# Design review: a minibinder against a Bacillota topology modulation protein

The target was a topology modulation protein from Bacillota. Its binding site combined helices, strands and loops, with aromatic side chains set among charged ones.

Target sequence: MKIAIIGYSGSGKSTLAKQLSTYYKIPVLFLDKVKFLPNWVYRGLDESRLMVQDFMKNDSWVIDGNYRDFLQRQRLEEATKIIFLDFPRYSCLYRAFKRYRKYKNKTREDMANGCVEKMDFEFINWILREGRTKEIKNHYDEIKKEFADKIVILRNQKEIDLFVLNIVNS

Starting minibinder, 63 residues: QELEFLTEEEAREFRAIRNKREWRAWFRRVVRRVAANGASAPHIRPVKRDLRAYGRRYGKPKN

This is the structural model for those sequences.
Amino acid sequence: MKIAIIGYSGSGKSTLAKQLSTYYKIPVLFLDKVKFLPNWVYRGLDESRLMVQDFMKNDSWVIDGNYRDFLQRQRLEEATKIIFLDFPRYSCLYRAFKRYRKYKNKTREDMANGCVEKMDFEFINWILREGRTKEIKNHYDEIKKEFADKIVILRNQKEIDLFVLNIVNS
Amino acid sequence: QELEFLTEEEAREFRAIRNKREWRAWFRRVVRRVAANGASAPHIRPVKRDLRAYGRRYGKPKN
Repeated sequence: MKIAIIGYSGSGKSTLAKQLSTYYKIPVLFLDKVKFLPNWVYRGLDESRLMVQDFMKNDSWVIDGNYRDFLQRQRLEEATKIIFLDFPRYSCLYRAFKRYRKYKNKTREDMANGCVEKMDFEFINWILREGRTKEIKNHYDEIKKEFADKIVILRNQKEIDLFVLNIVNS
Repeated sequence: QELEFLTEEEAREFRAIRNKREWRAWFRRVVRRVAANGASAPHIRPVKRDLRAYGRRYGKPKN
């Protein structure tokens, strides 16, 4: 079981990744933790790719994140299931706001220590605009087309809940 | 002193910037590339912060 989770920021990718890791008892990798060392220090690209490559040697895994230059094509090809959280932009904003309130001044499990999320104009602008350009949408459309046989598209929390229920009952 | 996430091409383009209009265009291109690479929302804030600091540092004589 190898699960790649991709999708827009604020859609709940890390929450779902944690749920699946716990249910299947398999390791999870959060790519934001690969990208960032503590206190928003950048990890080098070569080291980051080696970390992802080494993690993918596990017989089973969940990988949460997009990061194309972190071996995305390899992750998508090896995945037995690809989960695309294609949530509307305003749903993502609302969910990100709720997450911010829950974890204010705290480091989330899917982030390196000291990497505290802030709710400011740049964060909001990313969710609504910069993280949803035509180029990004086209990239997701290409993934949906190429991997149609193993991609699951979830657009809201109800669809996530039903997906998890179906896995549990399989 | 190049930023870790800049490409060689972007670093060359930065050194050729002559005015604020060109810097803004360059800034937007770098942000767009980082976003297209699949950066998450938490990632873009430190990237923009570092790009602005980089522009200030190398847009003026040191000291």

The starting binder met this site mainly through the end of helix 2, the following loop and helix 3. It lay against target Phe36, Trp40, Tyr42, Phe123 and Trp126, and made polar contacts with target Asp32, Asp69, Asp120, Glu122 and Glu130. All structures and effects described here were computed, not measured. Each variant was made from, and compared with, the working design, meaning the best one up to that point.

## 1. A39W, S40Y, R45Q

The variant carrying A39W, S40Y and R45Q ranked far lower than the start. In the binder's loop, Ala39 had grazed target Tyr67 and Trp126, and Ser40 had hydrogen-bonded to target Asp32. Binder Arg45, in helix 3, had formed a salt bridge with target Asp120. The variant could not be placed reliably, perhaps because two aromatic rings crowded the loop.

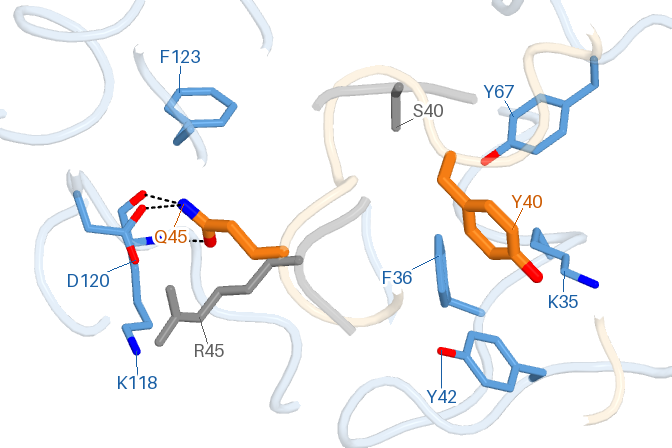
S40Y and R45Q with target Tyr67, Lys118 and Asp120, showing old side chains in gray, new ones in orange and target residues in blue. Only one of the repeated predictions is pictured each time, with dashes for its possible hydrogen bonds; the text follows the consensus of the predictions, so the two can differ.

## 2. W23Y, A36L, K62Y

Together, W23Y, A36L and K62Y were predicted to be neutral and were not kept. Binder Leu36, in helix 2, retained alanine's contact with target Glu135 and also reached Ile136, so a larger side chain fitted without evident benefit. Binder positions 23 and 62 had no consistent target contact before or after.

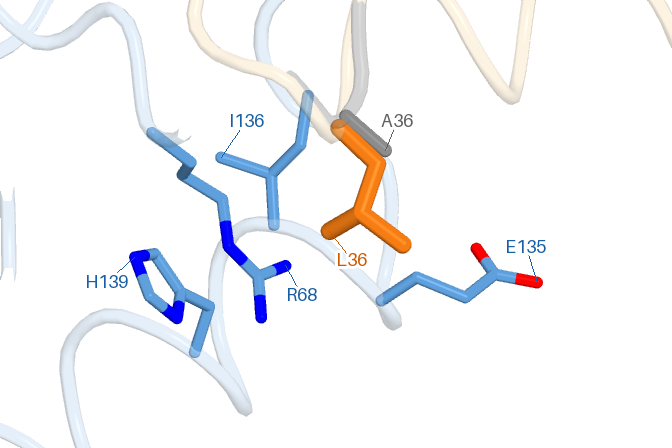
A36L with target Arg68, Glu135, Ile136 and His139.

## 3. A35G, R45Q, K62Y

A35G, R45Q and K62Y left predicted affinity about the same, so the start remained the working design. Binder Gln45 traded the salt bridge for hydrogen bonds to target Asp120 and the Lys118 backbone, and rested against target Phe123. Binder His43 gained a hydrogen bond to target Tyr67, while binder Gly35 only brushed target Trp126 and Ile136. These changes may have offset one another or each mattered little.

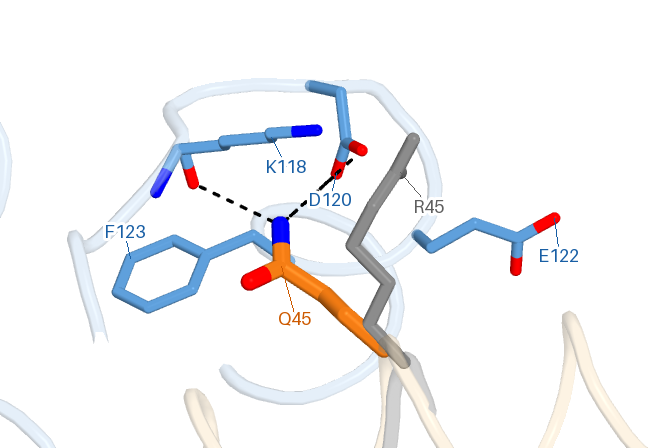
R45Q with target Lys118, Asp120, Glu122 and Phe123.

## 4. F5V, A39R, R52Q

The combination of F5V, A39R and R52Q was predicted to weaken binding greatly. Binder Phe5 had leaned on target Tyr42, and binder Arg52 had paired with target Glu122. No dependable complex emerged. Losing the ring, losing the charge or adding a long side chain at binder position 39 could each have contributed.

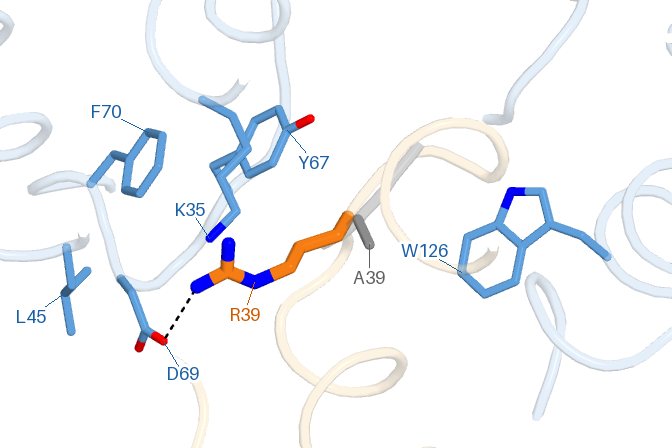
A39R with target Tyr67, Asp69 and Trp126.

## 5. N37W, P42M, R45Y

With N37W, P42M and R45Y, the modelled interaction got much weaker, and its geometry became uncertain. Binder Asn37, at the end of helix 2, had hydrogen-bonded to target Arg68 and Asp69, an arrangement tryptophan was unlikely to reproduce. The mutations also replaced binder Pro42, which had sat against target Trp40, and the charge facing target Asp120, so no single cause stood out.

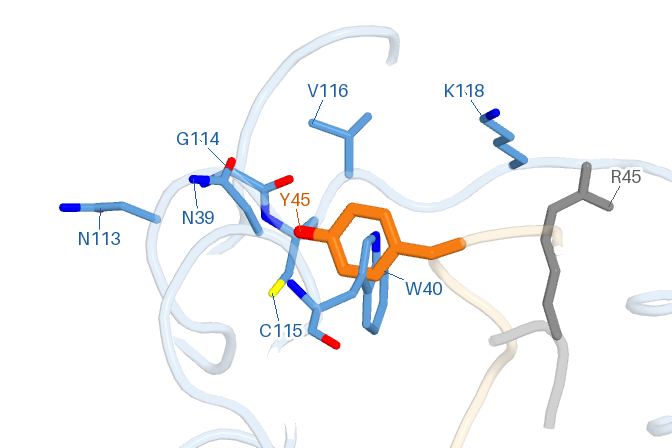
R45Y, overlaid on the working design's pose, with target Trp40, Val116 and Lys118.

## 6. A39K, A41L, H43Q

A39K, A41L and H43Q were predicted to be strongly deleterious. In helix 3, binder Ala41 had nestled against target Phe123 and Trp126, with its backbone hydrogen-bonded to target Ser9. Binder His43 had contacted target Lys35 and Phe36. The variant had no reliable placement, plausibly because leucine and lysine needed more room than the alanines they replaced.

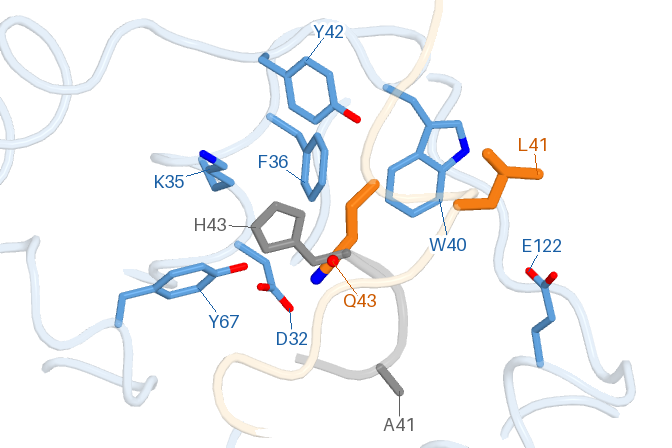
A41L and H43Q, overlaid on the working design's pose, with target Lys35, Phe36 and Tyr67.

## 7. R32K, A39K, D50G

Predicted affinity decreased sharply with R32K, A39K and D50G, and the binder's position was left unresolved. Binder Arg32 had been marginal to the interface, but binder Asp50 had hydrogen-bonded to target Tyr42. Glycine removed that side chain and may have loosened helix 3. Every variant enlarging binder Ala39 had fared badly, suggesting limited room there, although other mutations were always present.

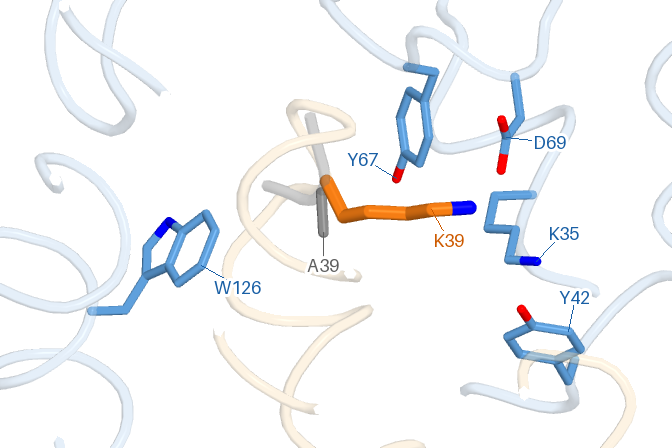
A39K with target Tyr67, Asp69 and Trp126.

## 8. R45Q, P46Q, K62Y

The variant carrying R45Q, P46Q and K62Y ranked far higher and became the working design. In helix 3, binder Gln46 kept proline's contacts with target Phe36 and Trp40, and lay against target Tyr42 in place of a backbone hydrogen bond. Binder Gln45 met target Phe123 and the Lys118 backbone. Binder His43 again engaged target Tyr67 and binder Pro42 reached target Met111, while the bond to target Ser9 was lost.

R45Q and K62Y had been neutral alongside A35G, which pointed to P46Q without strictly isolating it. Glutamine may have suited the helix better than proline while still covering the aromatic surface.

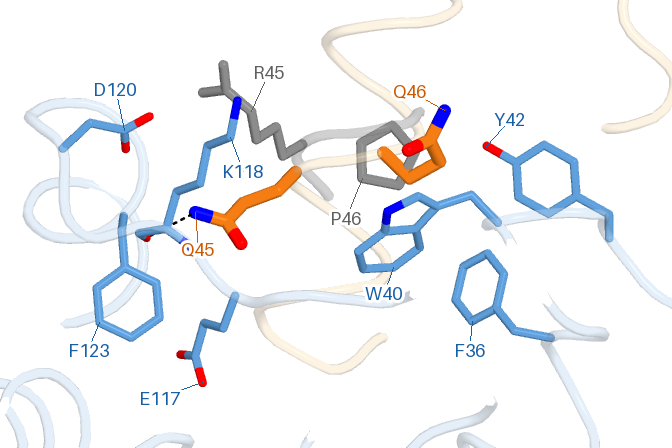
R45Q and P46Q with target Phe36, Trp40, Tyr42, Lys118 and Phe123.

## 9. S40K, R49V, D50Y

S40K, R49V and D50Y were predicted to weaken binding substantially, and no trustworthy complex was obtained. Binder Arg49 had only skimmed target Trp40, whereas binder Ser40 and Asp50 had hydrogen-bonded to target Asp32 and Tyr42, respectively. Lysine offered a charge complementary to that target aspartate but may have been too long for the space.

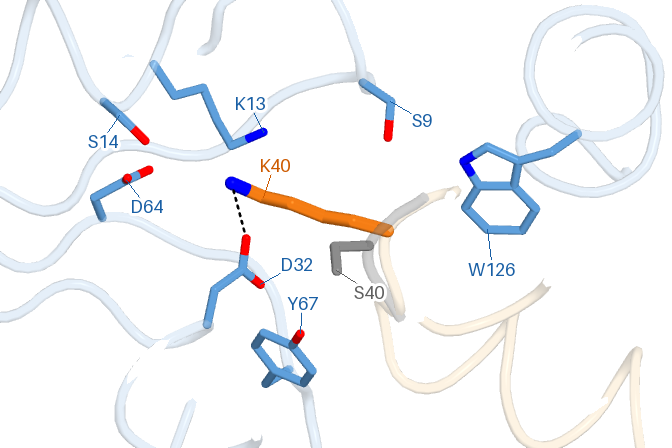
S40K with target Ser9, Lys13, Asp32 and Asp64.

## 10. E8P, P42A, R49A

After E8P, P42A and R49A, the ranking hardly moved, and the working design was retained. Binder Ala42 still touched target Trp40 but not Met111, and binder Gln45 lost target Phe123. Neither Pro8, in binder helix 1, nor binder Ala49 made a lasting contact. A small side chain therefore seemed sufficient at position 42.

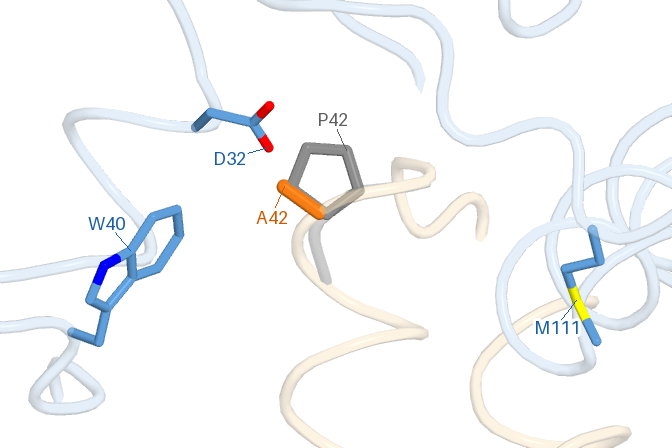
P42A with target Asp32, Trp40 and Met111.

## 11. R28K, A35G, Y58N

Predicted affinity increased with R28K, A35G and Y58N, and all three were carried forward. Binder positions 28 and 58 had no regular target contact, and Gly35 in helix 2 touched target Trp126 more lightly than alanine had. Binder Ala41 regained its bond to target Ser9, binder Pro42 exchanged target Met111 for Phe123, and binder Gln45 settled against target Lys118. Binder Gln46 lost target Tyr42.

Removing a methyl group may have let the binder reseat. However, A35G had also appeared in a neutral variant, and the contacts did not establish the cause.

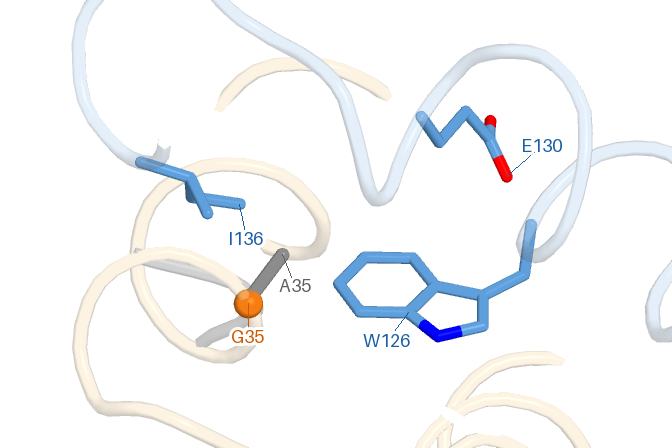
A35G with target Trp126, Glu130 and Ile136.

## 12. S40L, P42Y, R52K

Introducing S40L, P42Y and R52K made the modelled interaction far weaker, with no well-defined arrangement. Leucine could not replace the hydroxyl of binder Ser40 beside target Asp32. Tyrosine may have overfilled the place binder Pro42 had held against target Trp40 and Phe123. R52K preserved the charge facing target Glu122, but its own effect was unknown.

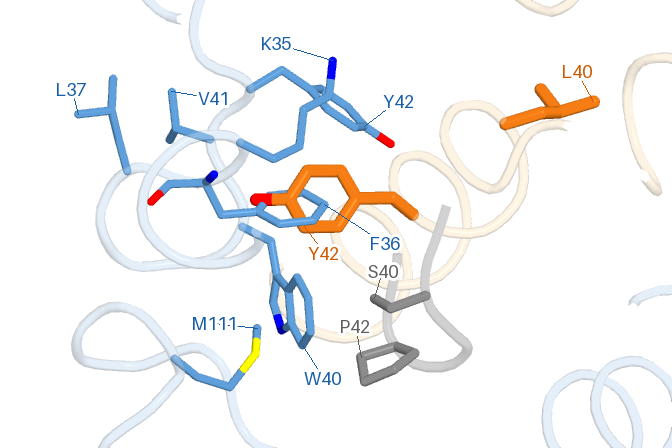
P42Y and S40L, overlaid on the working design's pose, with target Phe36, Trp40 and Met111.

## 13. S40N, P42L, K48M

S40N, P42L and K48M together ranked lower. Binder Asn40 kept the hydrogen bond to target Asp32, while binder Leu42 held target Phe123 but left Trp40 for Glu117. Binder Met48, in helix 3, lost lysine's salt bridges to target Glu122 and Glu130, although binder Arg32 picked up the latter. The backbone bond from binder Gly38 to target Tyr67 also disappeared, as did the contact of binder Gln46 with target Phe36, suggesting that the larger residues displaced this segment.

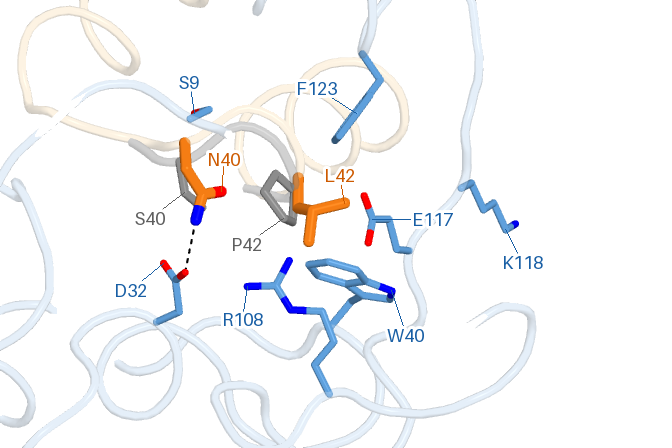
P42L and S40N with target Asp32, Trp40, Glu117 and Phe123.

## 14. V31K, R32H, K48N

The set V31K, R32H and K48N was predicted to be neutral and was not adopted. Binder Asn48 gave up both salt bridges but hydrogen-bonded to target Glu122. From helix 2, binder Lys31 paired with target Glu130, and binder His32 contacted target Thr133 and hydrogen-bonded to Glu135. These polar contacts may have compensated for the missing lysine.

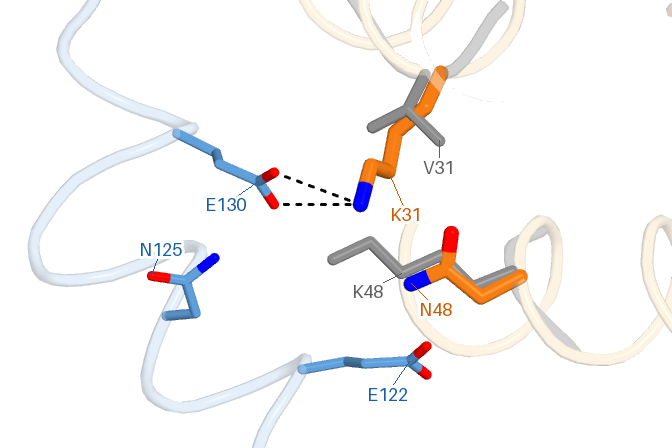
K48N and V31K with target Glu122, Asn125 and Glu130.

## 15. F5V, I44K, Q46N

With F5V, I44K and Q46N, predicted affinity decreased greatly. Binder positions 5 and 47 both lost contact with target Tyr42. Binder Lys44 still lay against target Trp126, but put a charge where isoleucine had offered a nonpolar surface. Binder Asn46 retained target Phe36 and Trp40 and added a backbone hydrogen bond to target Tyr42. Poorer hydrophobic packing was a plausible cause, though the mutations were not separated.

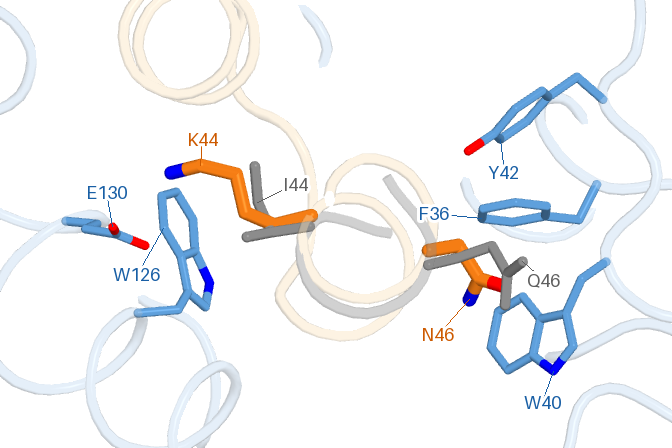
Q46N and I44K with target Phe36, Trp40, Tyr42 and Trp126.

## 16. S40V, P42Y, Q46Y

The variant with S40V, P42Y and Q46Y ranked much lower and could not be positioned with confidence. Valine removed the binder hydroxyl facing target Asp32. The tyrosines replaced binder Pro42 and Gln46, which had both adjoined target Trp40, and may have crowded the aromatic surface instead of stacking on it.

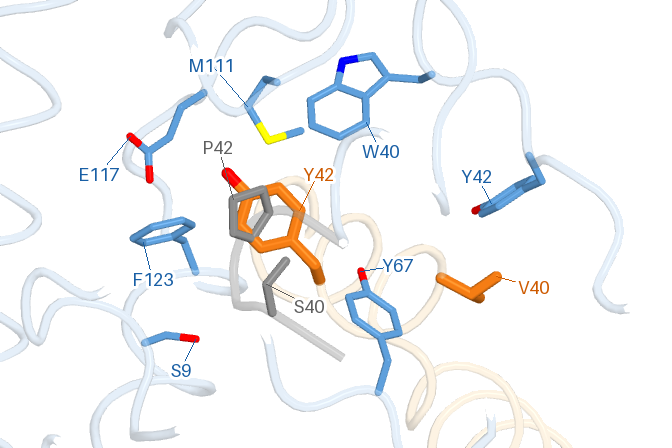
S40V and P42Y, overlaid on the working design's pose, with target Trp40, Tyr67 and Phe123.

## The resulting design

Variant 11 was the best overall, carrying R28K, A35G, R45Q, P46Q, Y58N and K62Y. It ranked far higher than the start, and its interface was predicted with confidence.

Final sequence: QELEFLTEEEAREFRAIRNKREWRAWFKRVVRRVGANGASAPHIQQVKRDLRAYGRRNGKPYN

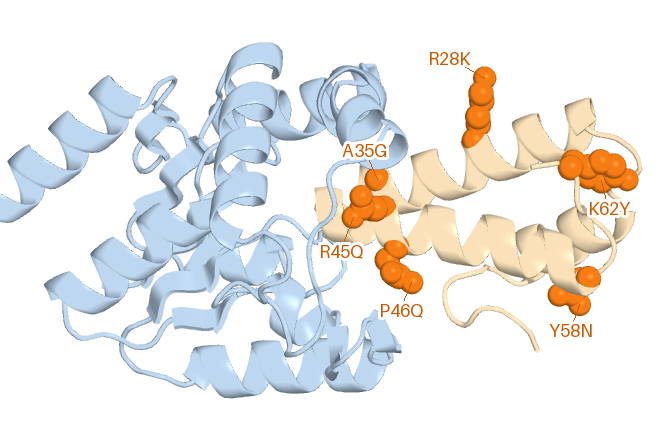
The final complex, with the target in pale blue, the binder in pale orange and side chains differing from the start as orange spheres.

## What this target wants from a binder

The predictions favored a compact stretch at binder positions 37 to 42. Binder Asn37 hydrogen-bonded to target Arg68 and Asp69, binder Gly38 to target Tyr67, and binder Ser40 to target Asp32. The better designs kept alanine at 39 and 41 and proline at 42, where alanine was also tolerated.

Along helix 3, they favored binder His43 against target Tyr67, nonpolar binder Ile44 on target Trp126, and glutamines at 45 and 46, the latter covering target Phe36 and Trp40. Binder Phe5, Val47 and Asp50 shared target Tyr42. Binder Lys48 and Arg52 supplied positive charge to the target's Glu122 and Glu130 patch, although asparagine at 48 was tolerated alongside new polar contacts from helix 2.

The predictions disfavored combinations that enlarged binder positions 39 to 42, put a charge at 44, or removed the side chains meeting target Tyr42. Because mutations always came in groups, these preferences remained inferences, and the most consistent was to keep positions 39, 40 and 42 small.